# Tuning a helical minibinder against lipid A 3-O-deacylase

The target is lipid A 3-O-deacylase from Halomonas, a member of a family of outer membrane enzymes that remove an acyl chain from lipid A. The site is a largely hydrophobic stretch of beta sheet, with polar residues and charged loops toward one end.

Target sequence: MSLESHRAACAALTLLVACGPAMADLQVAVGATSESTVALKVEVDRIVPLASLHPRLELRLATGLLLLSSEEEDGNAAWLLSPALRWTFSGERGAFLEAGIGGALFLETRVDSRELSTAFQFEDRLALGLPWASGELSLALTHYSNAGIKRPNDGLETLTLGYRYPL

Starting binder, 89 residues long: MDDDDDDDEEERERRRRRRIVAAVFVLLGMLVARIALKLLDRLRRNSGGGDPETEIIAAVFRLMIAIAIIRYPFFVRQVEEDEEEEEEE

Co-folded model of the target and the binder:
């Protein structure tokens, strides 16, 4: 990939994020980590149809914050970039599956007893959702790991229930 | 000097669970990357290029593929090192 292609990709992604809520929807999710830490995720996203590839296929482009709070330890936070593929099982609007791989940048390298070792973590996301009222309800399982770049690589899992508000 | 057998077994089970979880997510990432690769190939055949939206989609597919490729050898090395530590313990 050439330097010009990297610049175009970065500029385009920045433009999507910079356009903000006027061109994006809001997702709020709450849940817990594998350490029973409370997790709150606030994201803006855009669903891009991939109709030329398949009518049921879409791309979710999301960025936002993961906020972690523990009763016994200091909290943590991360900035997320979460691209995912979405498959809708029926019709124009129905239940869907999302699977994605992206990244996270944490403020602290520890969550309770989990040593992350690096601020940067890869993000793996698997979610199931369905339309609910004017938005979407989803259950998401995520995994954060530095993939062994620096040890120890304890990683962290989250399970969250979220709602995507159309703006 | 020796730890309680219950404590050692609990720690081994914790390590095993974390390894299984990590393996599942690496597998899921490789599957997503394989799908993204096929979609990228189809996108190239369906498009003449130059469209900004198409370039964004292609860049995202390339990023997802790169993430899966880059992290796989680190994960394999980590599993090999964990197995060596278990044999020594």
């Amino acid at each position: 990939m050439s330097l010009e292609s990297h610049r175009a990709a970065c500029a385009a992604l920045t433009l999507l994020v910079a356009c903000g809520p006027a061109m994006a929807d809001l997702q709020v999710a709450v849940g817990a980590t594998s350490e029973s830490t409370v997790a709150l995720k606030v994201e803006v996203d855009r669903i891009v149809p991939l109709a030329s590839l398949h009518p049921r296929l879409e791309l979710r482009l999301a960025t936002g914050l993961l906020l972690l709070s523990s009763e016994e330890e200091d909290g943590n936070a991360a900035w997320l970039l979460s691209p995912a593929l979405r498959w809708t099982f029926s019709g124009e609007r129905g239940a869907f599956l999302e699977a994605g791989i992206g990244g996270a940048l944490f403020l602290e390298t520890r969550v309770d007893s989990r040593e992350l070792s690096t601020a940067f973590q890869f993000e793996d996301r698997l979610a199931l959702g369905l339309p609910w009222a004017s938005g979407e309800l989803s259950l998401a399982l995520t995994h954060y790991s530095n993939a062994g770049i620096k040890r120890p690589n304890d990683g962290l899992e989250t399970l969250t229930l979220g709602y995507r508000y159309p703006l | 000097m020796d730890d309680d057998d219950d404590d050692d077994e609990e720690e081994r089970e914790r390590r095993r669970r974390r390894r299984i979880v990590a393996a599942v997510f690496v597998l899921l990432g490789m599957l997503v990357a394989r799908i993204a690769l096929k979609l990228l190939d189809r996108l190239r055949r369906n498009s003449g290029g130059g469209d900004p939206e198409t370039e964004i989609i292609a860049a995202v597919f390339r990023l997802m593929i790169a993430i899966a490729i880059i992290r796989y050898p680190f994960f394999v090395r980590q599993v090999e090192e964990d197995e060596e530590e278990e044999e020594e313990e």

Every complex described here is a computer model, so the effects on binding are predicted rather than measured.

The binder lays two helices across the sheet. Each mutant is built on the best design so far and compared with it. Mutations always refer to the binder.

## 1. V32M/F74V

V32M/F74V is expected to hurt badly. In the starting design, V32 in helix 1 rests against target A99, while F74 in helix 2 grazes the target loop at A147, G148 and I149. The mutant has no reliable placement on the target. Methionine may crowd a spot sized for valine, or the shorter residue at 74 may lose the loop, but the two effects cannot be separated.

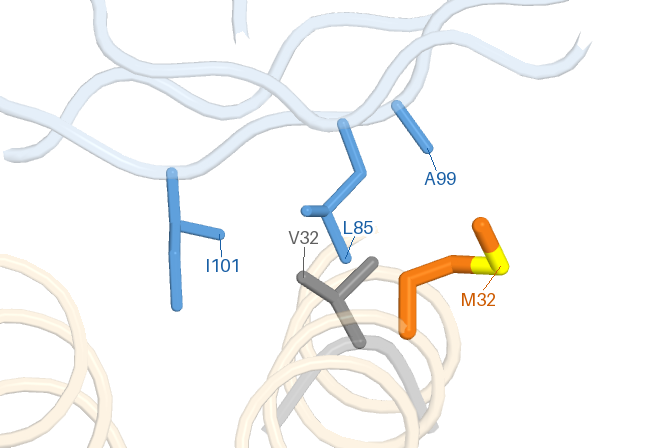
V32M overlaid on the earlier pose, with the old side chain gray, the new one orange, and target L85, A99 and I101 blue. Only one of the repeated predictions is pictured each time, with dashes for its possible hydrogen bonds; the text goes by what most predictions agree on, which may be fewer bonds.

## 2. R71I

On its own, R71I is expected to hurt a great deal. R71 in helix 2 lies against target F122 and A147 and forms a salt bridge with target D124. With isoleucine, the model finds no convincing complex. A likely reason is that a branched hydrocarbon covers the aspartate without giving it a polar partner.

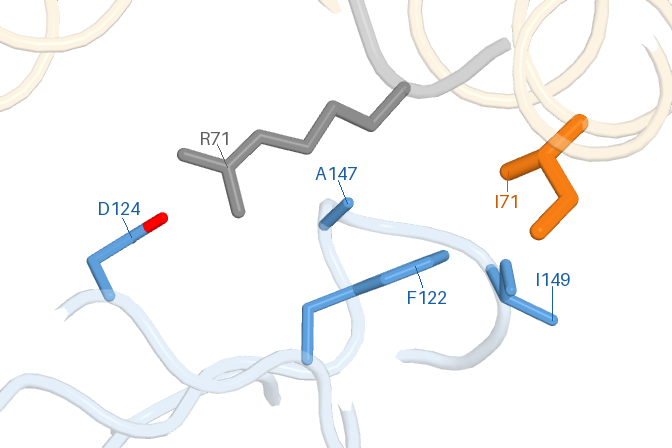
R71I overlaid on the earlier pose, beside target F122, D124, A147 and I149.

## 3. F25K

F25K is expected to hurt severely. The ring of F25 in helix 1 sits on target D124, L141 and H143, and the lysine mutant cannot be placed with confidence. Lysine near an aspartate looks attractive on paper, but a thin, flexible, charged chain is probably a poor substitute for a broad aromatic surface.

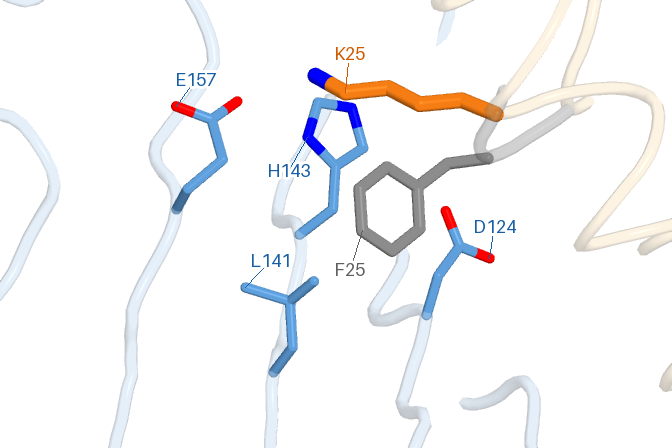
F25K overlaid on the earlier pose, near target D124, L141, H143 and E157.

## 4. I67F/R71A/F75L

Together, I67F/R71A/F75L are expected to hurt substantially. All lie in helix 2, where I67 fits against target I101, G102 and F122, R71 pairs with target D124, and F75 brushes target A147. No dependable binding mode emerges afterward. Losing the polar side chain at 71 is a reasonable suspect given mutant 2, although the other mutations may contribute.

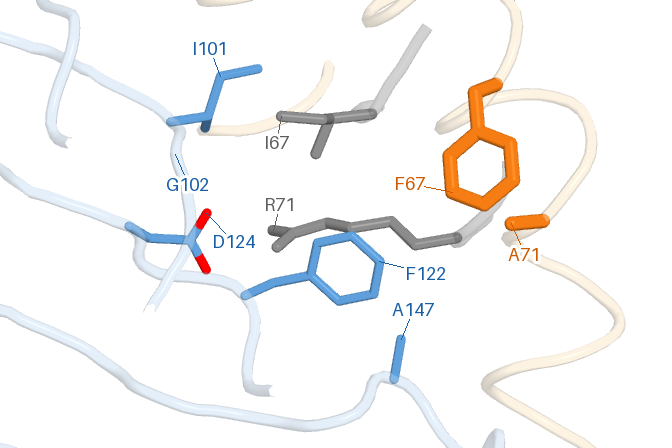
I67F and R71A overlaid on the earlier pose, with target I101, G102, F122, D124 and A147.

## 5. R42E/F61Q/E81Y

The combination R42E/F61Q/E81Y is expected to hurt badly. Beforehand, R42 only skims target L53, F61 nestles against target L53 and L85, and E81 forms a salt bridge with target R151. The mutant's position on the target is uncertain. Putting a polar amide among leucines and removing a charge pair could each be costly.

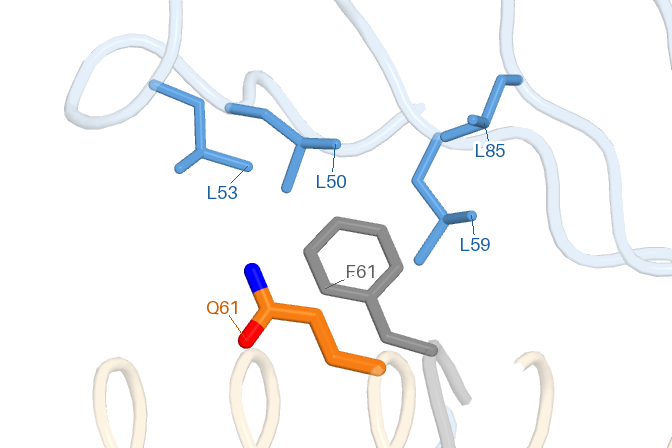
F61Q among target L50, L53, L59 and L85.

## 6. R18E/D82E

R18E/D82E is expected to help. R18 in helix 1 forms a salt bridge with target D154, but it also presses against the like charge of target R114. E18 turns that neighbor into a salt bridge partner. In helix 2, D82 has marginal contact with target R151, and E82 has no persistent contact. Binder F75 also gains a hydrogen bond from its backbone to that of target A147.

Relief of charge repulsion is a plausible explanation, though neither mutation is tested alone. Both carry forward in the new best design so far.

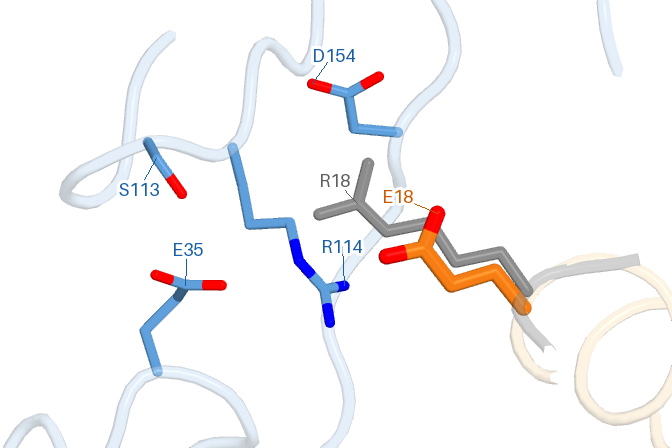
R18E beside target E35, S113, R114 and D154.

## 7. R62W/F74M

R62W/F74M is expected to hurt considerably. R62 in helix 2 makes no lasting contact with the target, whereas F74 now leans on target G148 and I149. The mutant gives no trustworthy complex. As in mutant 1, replacing F74 accompanies a large setback, which suggests the ring matters, but the bulky new tryptophan could also be responsible.

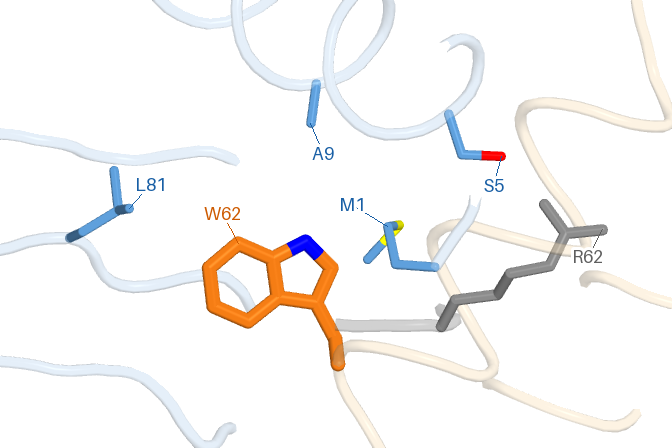
R62W overlaid on the earlier pose, with target M1, S5, A9 and L81.

## 8. I67L

I67L is expected to make little difference. Leucine meets the same target residues as isoleucine, namely I101, G102 and F122. This patch apparently accepts either branching pattern in a hydrophobic side chain of this size. The best design so far keeps I67.

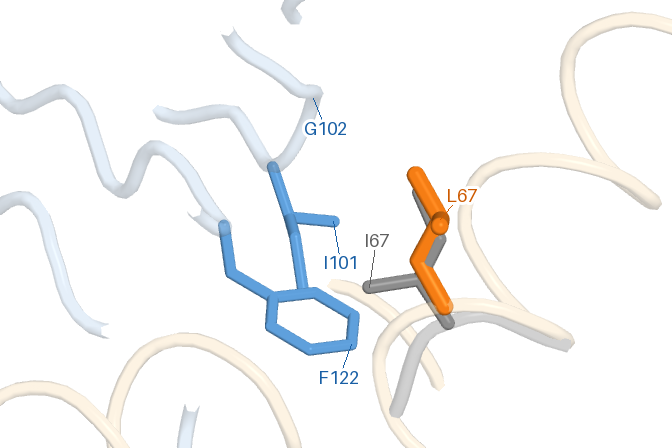
I67L against target I101, G102 and F122.

## 9. I56R/R62T/M64L

In helix 2, I56R/R62T/M64L is expected to hurt severely. Only M64 consistently engages the target, at P83 and I101, and the mutant has no well-defined bound arrangement. Branched leucine may not fit where flexible methionine does. The other mutations could instead disturb the binder's own structure, which interface contacts would not reveal.

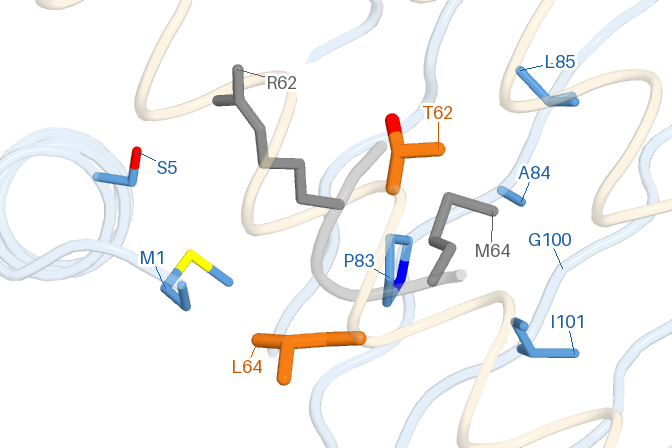
M64L and R62T overlaid on the earlier pose, with target M1, S5, P83, A84, L85 and I101.

## 10. L28K/L43I

L28K/L43I is expected to hurt a great deal. Both sit in helix 1, with L28 against target L126 and L43 just reaching target L53. The model cannot settle on a placement for the mutant. A charge introduced on a hydrophobic surface seems the likelier cause, but the milder L43I cannot be cleared.

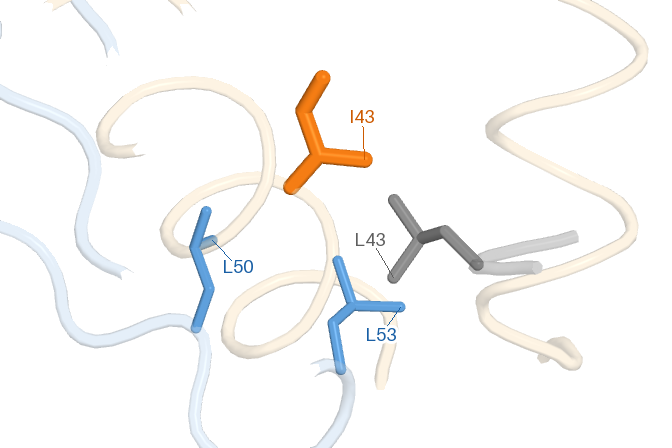
L43I overlaid on the earlier pose, near target L50 and L53.

## 11. E18R/G29S/R71Q

As a set, E18R/G29S/R71Q is expected to help. The restored R18 is again close to target R114, but forms salt bridges with target E35 and D154. G29 in helix 1 hardly reaches target I101 and D124, while S29 settles against I101. Q71 stays on target F122 and A147 and replaces the salt bridge to D124 with a hydrogen bond. Elsewhere, binder V32, F61 and I70 gain contacts with target I101, L50 and F122, respectively.

No single mutation can claim the gain. Still, position 71 evidently can do without a positive charge, and comparison with isoleucine and alanine suggests that a polar partner for D124 is what counts. All three mutations carry forward, alongside D82E.

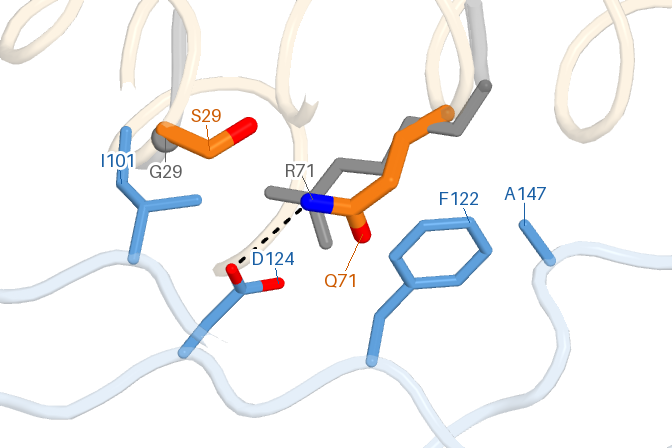
R71Q and G29S with target I101, F122, D124 and A147.

## 12. I35W/A68R

I35W/A68R is expected to hurt badly. I35 in helix 1 rests on target L85, and A68 in helix 2 lightly touches target I101. Both replacements are much larger, and no credible complex results. Either could hold the helices away from the sheet, and arginine also brings charge toward a hydrophobic residue.

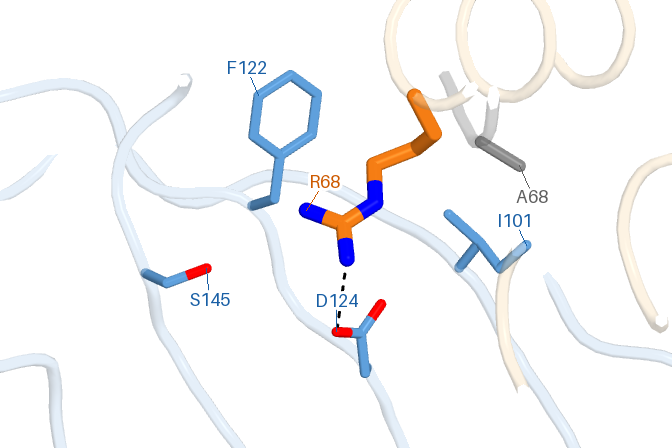
A68R near target I101, F122, D124 and S145.

## 13. S29L

The single mutation S29L is expected to hurt substantially. Leucine still contacts target I101, and binder L28 gains contact with target A99. However, R18 loses its salt bridges to target E35 and D154, and binder N46 loses its hydrogen bond to the backbone of target S52.

These losses lie far to either side of position 29, so the extra bulk may shift helix 1 as a whole. Glycine and serine are presumably small enough to avoid that, and S29 stays.

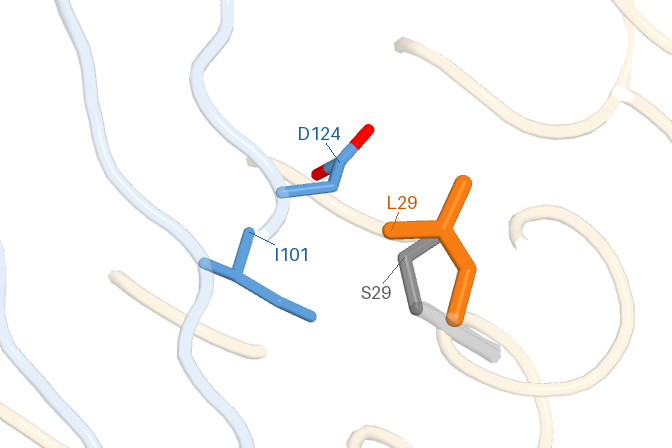
S29L beside target I101 and D124.

## 14. F25W

F25W is expected to leave binding about the same. Tryptophan keeps the contacts with target D124, L141 and H143 and extends to R125, L126 and T142. Meanwhile, binder L28, I35 and I70 lose their contacts with target L126, L85 and F122, respectively. The larger ring seems to gain locally what it costs elsewhere, and F25 is retained.

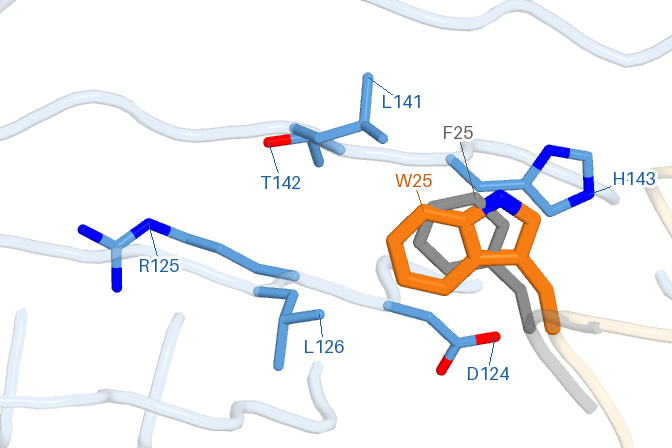
F25W with target D124, R125, L126, L141, T142 and H143.

## 15. A22E

A22E is expected to help. A22 in helix 1 scarcely reaches target H143. Glutamate lies against target H143 and S145 and forms hydrogen bonds with S145 and N153. Nearby, binder R19 gains a hydrogen bond to the backbone of target N153, and R18 sits against target D154.

There are costs too. Binder R15 approaches the like charge of target R151, R18 loses its salt bridge to target E35, Q71 leaves target A147, and Q78 loses a hydrogen bond to the backbone of target G148. Reaching the polar patch with a longer hydrogen bond acceptor probably outweighs these, and the mutation is kept.

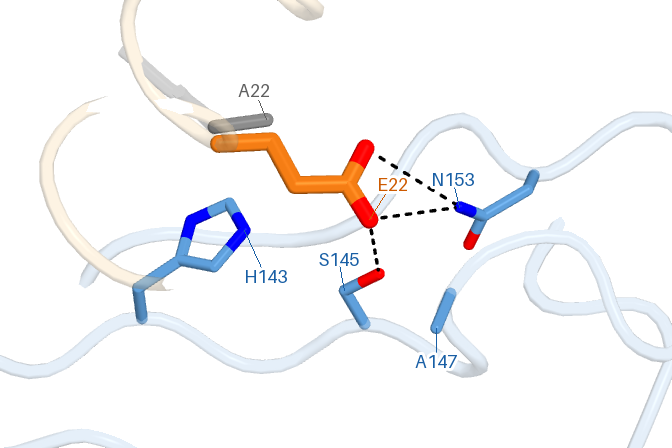
A22E with target H143, S145, A147 and N153.

## The resulting design

Mutant 15 is the best overall. It differs from the start by A22E/G29S/R71Q/D82E and is predicted to bind far better, with a confidently modeled interface.

Final sequence: MDDDDDDDEEERERRRRRRIVEAVFVLLSMLVARIALKLLDRLRRNSGGGDPETEIIAAVFRLMIAIAIIQYPFFVRQVEEEEEEEEEE

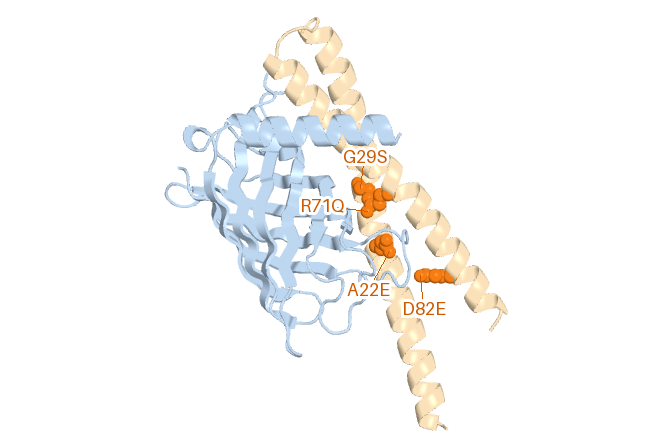
The final complex, with the target pale blue, the binder pale orange, and side chains that differ from the start as orange spheres.

## What this target wants from a binder

The predictions favor a close-fitting hydrophobic face across the sheet. On helix 1, this means an aromatic residue at 25, with L28, V32, I35 and L39 covering the target from L126 to L53. On helix 2, I57, V60, F61 and M64 continue that face, isoleucine or leucine suits 67, and F74 meets the loop at target I149. Many of these are changed only in combination or not at all, so their individual preferences remain uncertain.

Where the target turns polar, the models favor matching partners: glutamate at binder position 22 for target S145 and N153, and a hydrogen bond donor such as glutamine or arginine at 71 for target D124. Binder E81 and E85 pair with target R151, while position 18 finds a salt bridge with either charge.

The predictions argue against bulk at 29, lysine at 25 and a purely hydrocarbon side chain at 71. More tentatively, they disfavor charged or polar residues at 28 and 61 and large ones at 35 and 68. Extra contact at one position is best judged by whether the rest of the interface stays seated.